A nanobody against a Lactobacillus DUF2255 family protein

Target sequence: MTEWTSEELKDFADVEALQNRPYEDDGKTFEQDIPTWTVPAGGKLYVRGAKGGDTKWVAFGTKNGGQVAVNGKKYEVDYELVTGPAEIEAVTAAFKNKYPAGPILTMMTGKVAESATVKLVKR

Starting nanobody: QVQLQESGGGLVQAGGSLRLSCAASGNTYWIVYMGWYRQAPGKEREFVAGIIFDTINYADSVKGRFTISRDNAKNTVYLQMNSLKPEDTAVYYCAAEDLARMRPYWGQGTQVTVSS

Predicted starting complex, target first:
């Protein structure tokens, strides 16, 4: 397990989305490969499942891990569901700071998406 | 890059109906939101209706009269406007947002004029 460097976190902060590639149960095939909004906060890196616990990639990611990519750089990660209210609130503030007001931000900062706040832990 | 092309605007009498279309072209795979906004002269642009993922939302002023729908195969959203009123007169804009970009895409707008 390796902490994110300040330079890596800047890369994620400066892009609109990372490529989000959770593994299927075989640990090799990606369940999906789609852009996903991301925010660094408190030296850590986060994403959210917009539909909360019903988000399939969250279930596969938390079970099997996955890969994220930014600017052509690829990282093997674990997906940890965040349960602490203060950490969730800090991630919500980070989303509001990074992204403009609009329907996607509204969904990502709602209670459903907050319940599926995911910390990306570098392997 | 996404381009939005609106159509279906025009002049209609109060009580009438009109259907707007907005076709998205280009790199549309990651679009998760499409919606309609309107701007009357001297007023701010306001939300009318939108679809985000599979969830539909309407402004209170149009509920029961307007229906938004989406044809995913054509990357097109429609706004069926029934029981039109003079206060619905505005330029109607299509907007889209995708997961890979922070800024919305906007169409050029189509004029809807409802005469009394």
């Amino acid at each position: 397990m390796t902490e994110w460097t300040s330079e890596e976190l800047k890369d994620f902060a400066d892009v609109e989305a990372l490529q989000n590639r959770p593994y299927e149960d075989d640990g090799k095939t990606f369940e999906q490969d789609i852009p996903t909004w991301t925010v660094p906060a408190g030296g850590k890196l986060y994403v959210r499942g917009a539909k909360g616990g019903d988000t399939k990639w969250v279930a596969f990611g938390t079970k099997n891990g996955g890969q994220v990519a930014v600017n052509g750089k690829k990282y093997e990660v674990d997906y940890e569901l965040v349960t602490g209210p203060a950490e969730i609130e800090a991630v919500t503030a980070a989303f509001k700071n990074k992204y403009p007001a609009g329907p996607i931000l509204t969904m990502m900062t709602g209670k459903v998406a907050e319940s599926a706040t995911v910390k990306l832990v570098k392997r | 890059q996404v381009q939005l092309q609106e159509s279906g605007g025009g002049l209609v009498q109060a009580g009438g109906s009109l259907r707007l279309s907005c076709a998205a072209s280009g790199n549309t795979y990651w679009i998760v939101y499409m919606g309609w906004y309107r701007q009357a002269p001297g007023k701010e642009r306001e939300f009318v209706a939108g679809i985000i993922f599979d969830t539909i939302n309407y402004a209170d002023s149009v509920k029961g009269r307007f229906t938004i729908s989406r044809d995913n195969a054509k990357n097109t959203v429609y706004l069926q406007m029934n029981s039109l009123k003079p206060e619905d007169t505005a330029v109607y804009y299509c907007a889209a947002e995708d997961l890979a970009r922070m800024r919305p895409y906007w169409g050029q707008g189509t004029q809807v004029t409802v005469s009394s």

The site on this DUF2255 protein brings together a strand at I34–T36 and the adjoining W37, a stretch from A13 to A17, the loop residues A50 and K51, and a largely helical segment from K98 to M108. All structures and outcomes here come from computation, with no experiment behind them. Numbering is sequential along each chain and follows no antibody scheme. Each trial makes swaps in the incumbent, the best nanobody so far.

Trial 1 makes F53Y and D54E in CDR2 and M102R in CDR3. The starting nanobody has no reliable placement on the target, so its residues have no assignable partners. The swaps are predicted to be tolerated, with no real gain. Placement remains uncertain, and the start stays the incumbent.

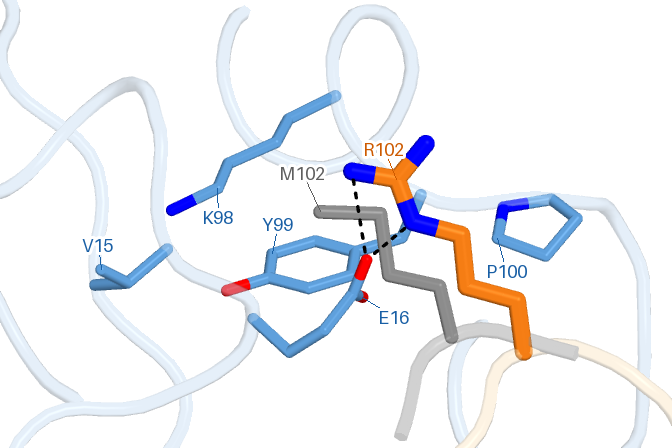
M102R near target E16, K98 and Y99; in close-ups the old side chain is gray, the new one orange and the target's residues blue. Each close-up shows one of several predicted models, with close polar atoms joined by dashes; the text goes by what most predictions agree on, which may be fewer bonds.

Trial 2 enlarges a CDR3 side chain with L99W. Predicted affinity is lower, and with neither design securely docked, the cause is unclear.

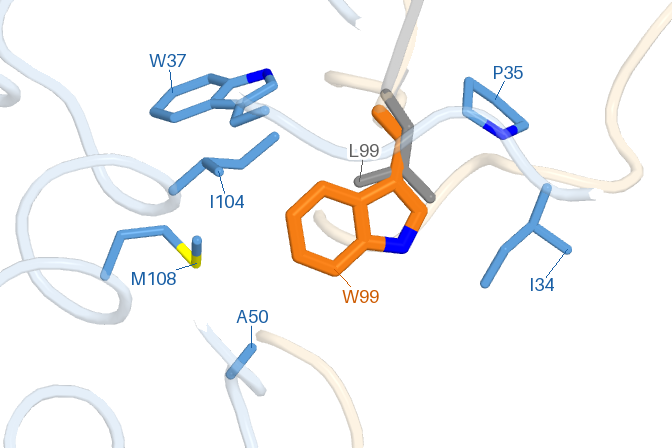
L99W near target P35, W37 and I104.

Trial 3 combines E97L, A100H and M102V, removing an acid from CDR3 and reshaping two neighbors. The set is predicted to be damaging, and no trustworthy contacts emerge to explain it.

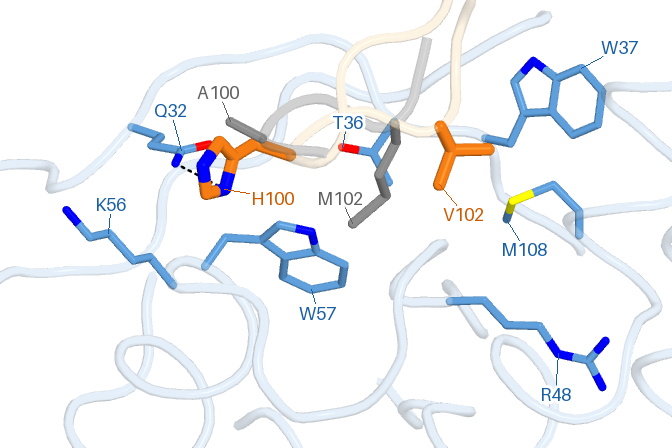
M102V and A100H near target T36, W37 and R48, with the old binder laid onto the new pose.

Trial 4 touches all three loops with Y33E, F53W and R101G, shifting the charge toward negative. Predicted affinity falls, and the binding mode stays unresolved.

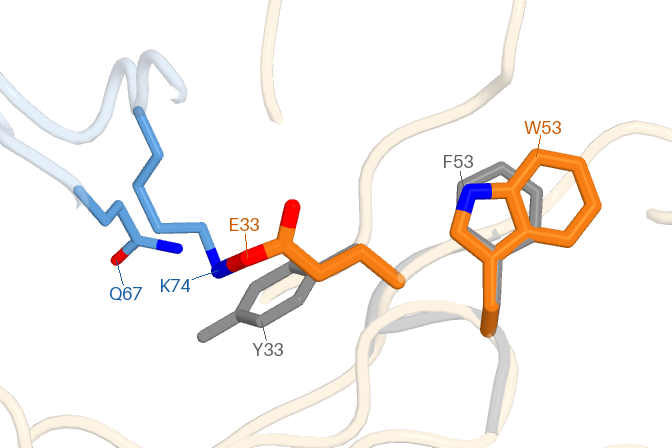
F53W and Y33E with target Q67 and K74, the old binder overlaid on the new pose.

Trial 5 trades a CDR1 ring for a flexible chain, W30M, and neutralizes a CDR2 acid, D54N. The pair is predicted to be damaging, again without a dependable complex to interpret.

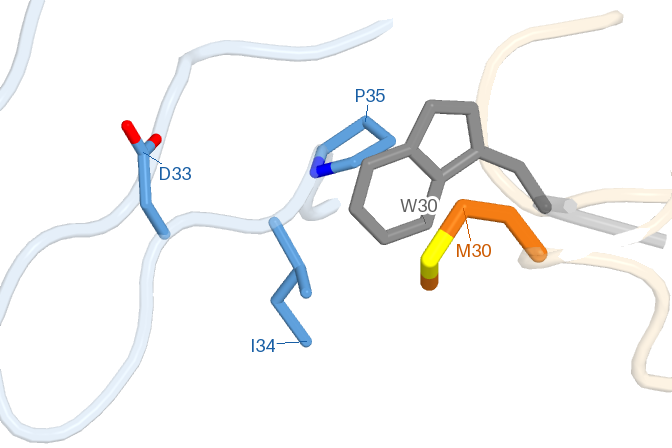
W30M beside target D33, I34 and P35.

Trial 6 adds hydrophobic character through Y33L, E97F and A100Y. Predicted affinity is lower, and the nanobody still finds no settled position.

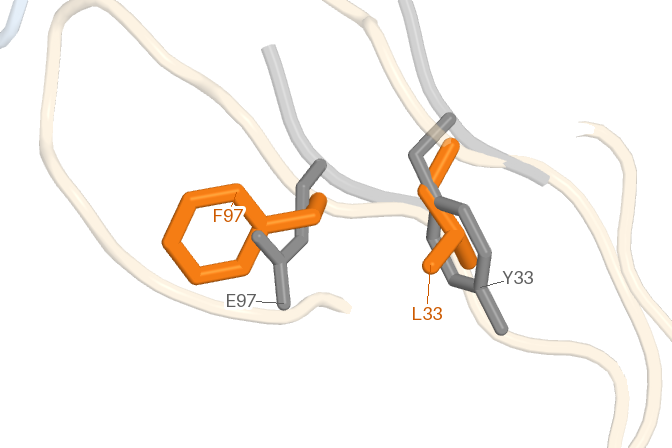
E97F and Y33L, with the old binder laid onto the new pose and no target residue close enough to draw.

Trial 7 replaces a long, charged CDR3 side chain with a small polar one, R101S. The swap is predicted to be advantageous and enters the incumbent. A credible complex now appears, in which S101 only grazes target E16. Since serine adds so little contact, the likely benefit is that removing arginine lets the loop settle against the target.

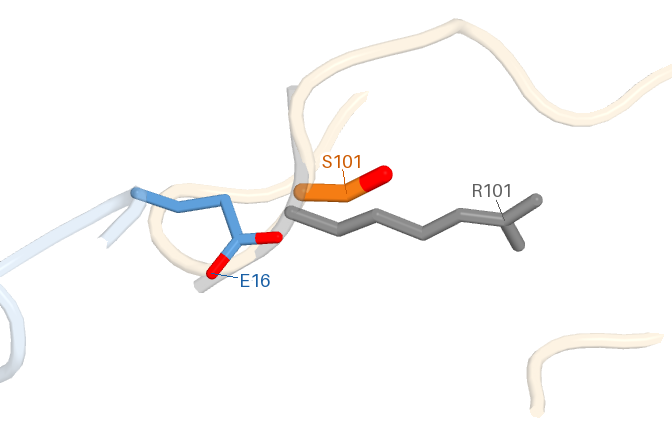
R101S beside target E16.

Trial 8 applies L99W to this new incumbent, where L99 rests on target P35 and hydrogen-bonds through its backbone to target W37. Predicted affinity is lower, and the placement becomes uncertain again. The loop, as it stands, may not accommodate the larger ring.

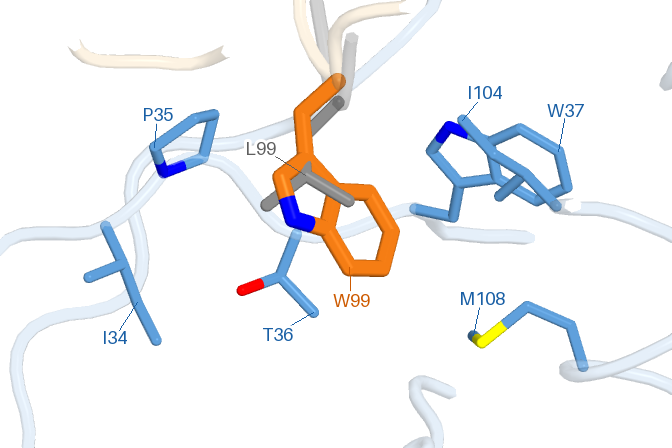
L99W among target P35, W37, I104 and M108.

Trial 9 makes I52L in CDR2, where isoleucine lies against target P103, I104 and M107. The swap is predicted to be damaging, and no reliable complex remains. Moving a side-chain branch may disturb the fit in this background, though no contacts are available to confirm it.

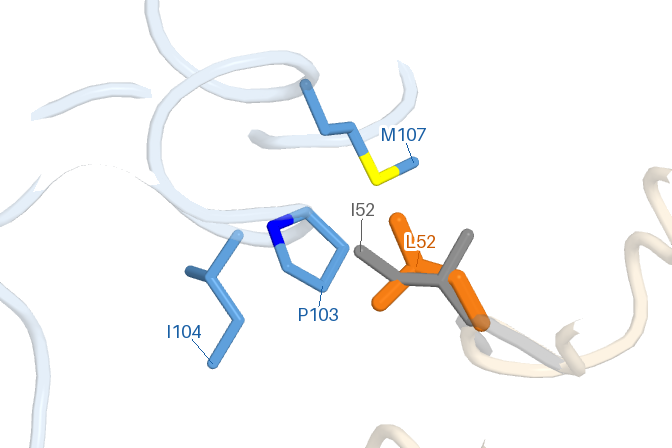
I52L facing target P103, I104 and M107.

Trial 10 combines F53Y, D98S and M102R. In the incumbent, F53 lies against target A50, K51 and M107, D98 brushes target I104, and M102 meets target E16 and Y99. Predicted affinity is higher, and all three swaps are kept. Y53 and S98 retain their predecessors' partners. R102 forms a salt bridge with target E16 and a hydrogen bond to the backbone of target D14, while the binder's unchanged E97 gains a hydrogen bond to the backbone of target I104. Arginine plausibly suits this acidic stretch, but no swap is isolated, and F53Y and M102R brought no gain in the company of trial 1.

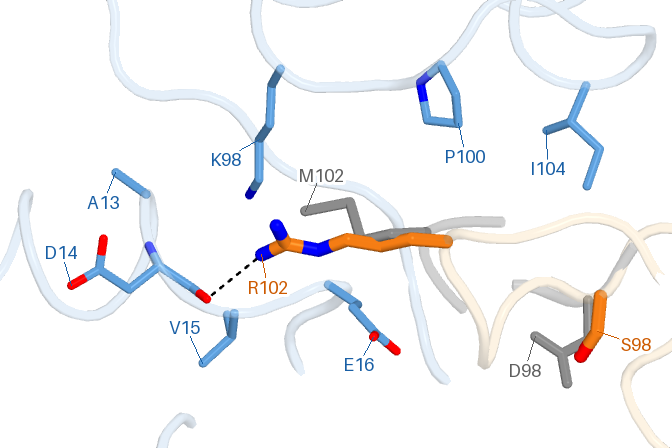
M102R and D98S with target D14, E16 and I104.

Trial 11 makes W30F, I52F and S101L. W30 covers target I34 and P35, I52 sits on target P103, I104 and M107, and S101 lightly touches target E16. Predicted affinity is much lower, and the defined binding mode is lost. A smaller ring at 30 could give up packing, and extra bulk at 52 or 101 could crowd the interface; the trial cannot separate these.

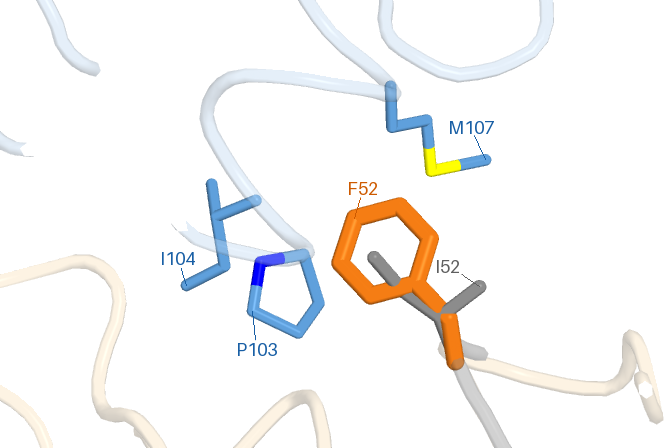
I52F near target P103, I104 and M107, with the variant laid onto the earlier design's pose.

Trial 12 joins Y29R in CDR1 with L99W and R103Y in CDR3. Y29 and R103 have no consistent partners, and L99 now only skims target A17, P35, W37 and I104. The set is predicted to be strongly advantageous and becomes the incumbent. W99 nestles among target P35, W37, A50, I104, M107 and M108, Y103 rests on target P100, and R29 makes no lasting contact. Y53 loses target A50, and the R102 salt bridge disappears.

A broad indole suits such a nonpolar pocket, and filling it probably contributes. Yet L99W alone lowered predicted affinity in trials 2 and 8, so any benefit seems to depend on its companions or on the swaps of trial 10.

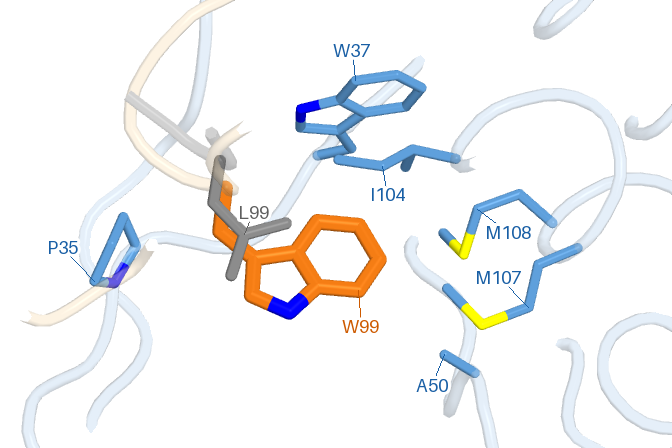
L99W among target P35, W37, A50, I104, M107 and M108.

Trial 13 pairs I52L with N57S in CDR2. I52 still contacts target P103, I104 and M107, while N57 has no steady partner. Predicted affinity is higher, and both swaps are carried forward. L52 keeps target P103 and M107 but releases I104, and S57 makes no stable contact. In CDR3, S101 gains a backbone hydrogen bond to target W37, and R102 bonds to the backbone of target A13. The nanobody may be seated a little differently. Given trial 9, leucine's value appears to depend on its surroundings.

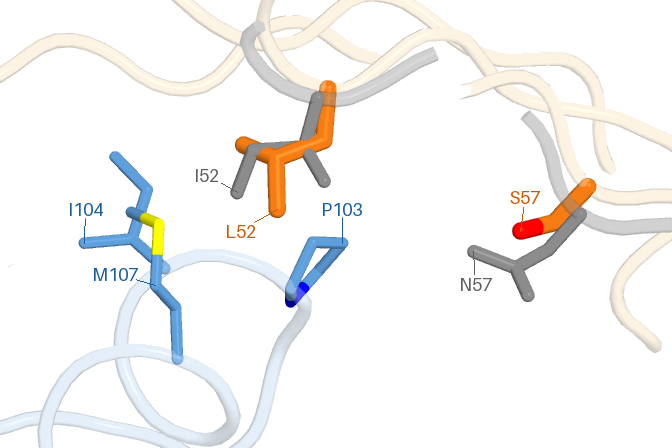
I52L and N57S, with target P103, I104 and M107.

Trial 14 makes Y33E, Y53S and R102Y. Y33 lies on target P103, and Y53 on target K51 and M107. R102 hydrogen-bonds with target A13, D14 and E16 and runs along target Y99 and K98, close to the latter's like charge. The set is predicted to be severely damaging, leaving no credible placement. Removing two packing rings is a plausible cause, although tyrosine at 102 may also fit poorly.

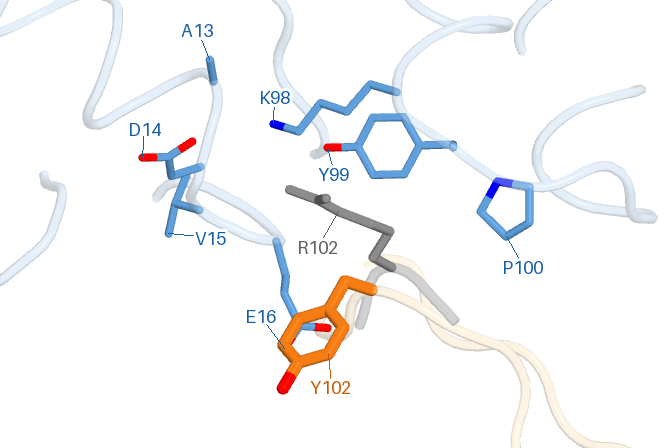
R102Y near target D14, E16, K98 and Y99, with the variant overlaid on the earlier design's pose.

Trial 15 combines Y33D, E97S and P104Y. Y33 and E97 both lie against target P103, E97 also contacts target I104 and hydrogen-bonds to its backbone, and the binder's P104 grazes target P100. Predicted affinity drops sharply, and the docking becomes unreliable. Aspartate is a poor partner for a proline ring, serine is probably too short to replace glutamate's bond, and losing proline may loosen CDR3. Any of these could contribute.

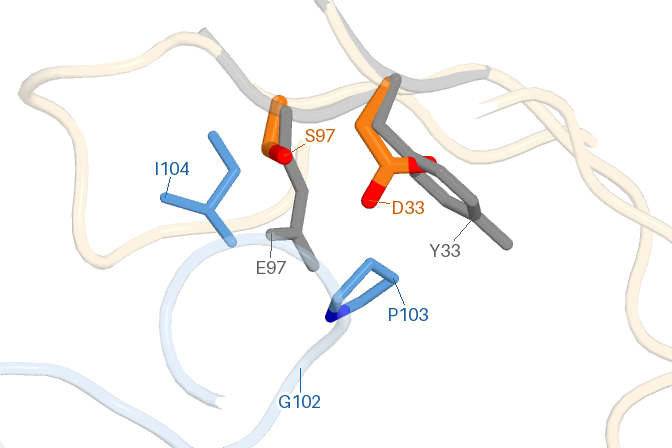
E97S and Y33D near target G102, P103 and I104, with the variant laid onto the earlier design's pose.

Trial 16 adds a methyl group with S101T. Serine here hydrogen-bonds to target E16 and, through its backbone, to target W37. The swap is predicted to be tolerated, and the incumbent stands. T101 keeps the backbone bond, while the bond to target E16 and the one between R102 and target A13 are lost. Those two therefore seem dispensable.

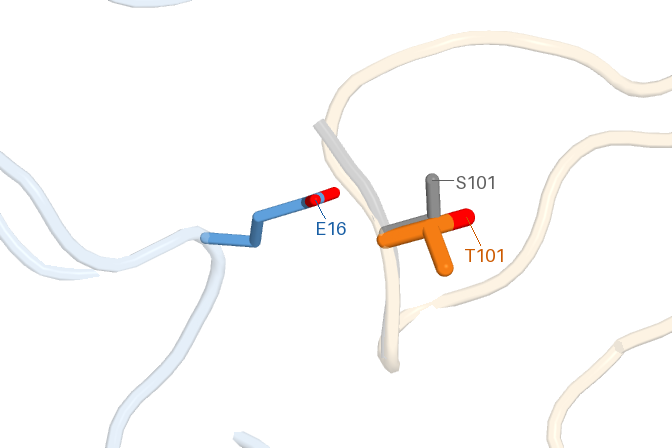
S101T beside target E16.

Trial 17 makes Y33F, S57N and R102A. Y33 rests on target P103, S57 has no regular partner, and R102 reaches target A13, D14, E16, K98 and Y99. Predicted affinity is essentially unchanged, so the incumbent is retained. F33 still covers target P103, N57 stays out of steady contact, and A102 touches target E16 and Y99. The hydrogen bonds from position 102 vanish, as does that between S101 and target E16. Arginine's network may be worth less than it looks, perhaps offset by repulsion from target K98.

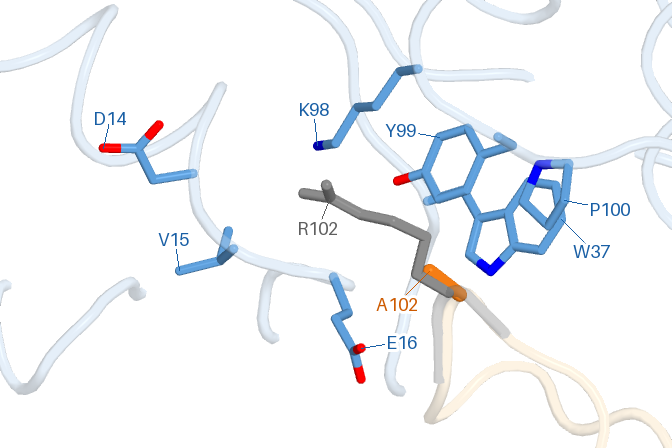
R102A near target D14, E16, K98 and Y99.

The best design is that of trial 13, carrying Y29R, I52L, F53Y, N57S, D98S, L99W, R101S, M102R and R103Y. It has a confidently modelled interface and much higher predicted affinity than the start.

Final nanobody: QVQLQESGGGLVQAGGSLRLSCAASGNTRWIVYMGWYRQAPGKEREFVAGILYDTISYADSVKGRFTISRDNAKNTVYLQMNSLKPEDTAVYYCAAESWASRYPYWGQGTQVTVSS

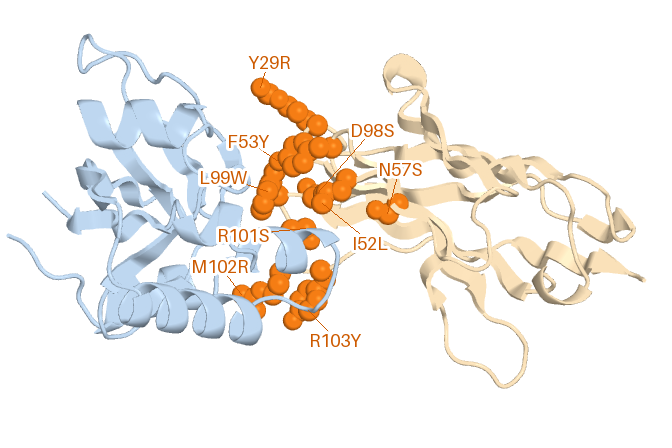
The final complex, with the target pale blue, the binder pale orange and side chains that differ from the start as orange spheres.

For this target, the predictions favor a mostly nonpolar interface built around binder W99, in the pocket between target P35, W37, A50, I104, M107 and M108, provided the surrounding binder residues support it. Nearby, binder W30 covers target I34 and P35, V32 meets target I104, and Y103 rests on target P100. The target's P103–M107 helical face is matched by tyrosine or phenylalanine at binder position 33, an aliphatic side chain at 52 and an aromatic at 53, with binder E97 bonding to the helix backbone.

At the polar edge near target E16, the predictions favor serine or threonine at binder position 101, while 102 accepts arginine or alanine. They disfavor arginine at 101. With less certainty, because these swaps came in groups, they also disfavor acids at 33, replacing W30 or E97, serine at 53, phenylalanine at 52 and leucine at 101.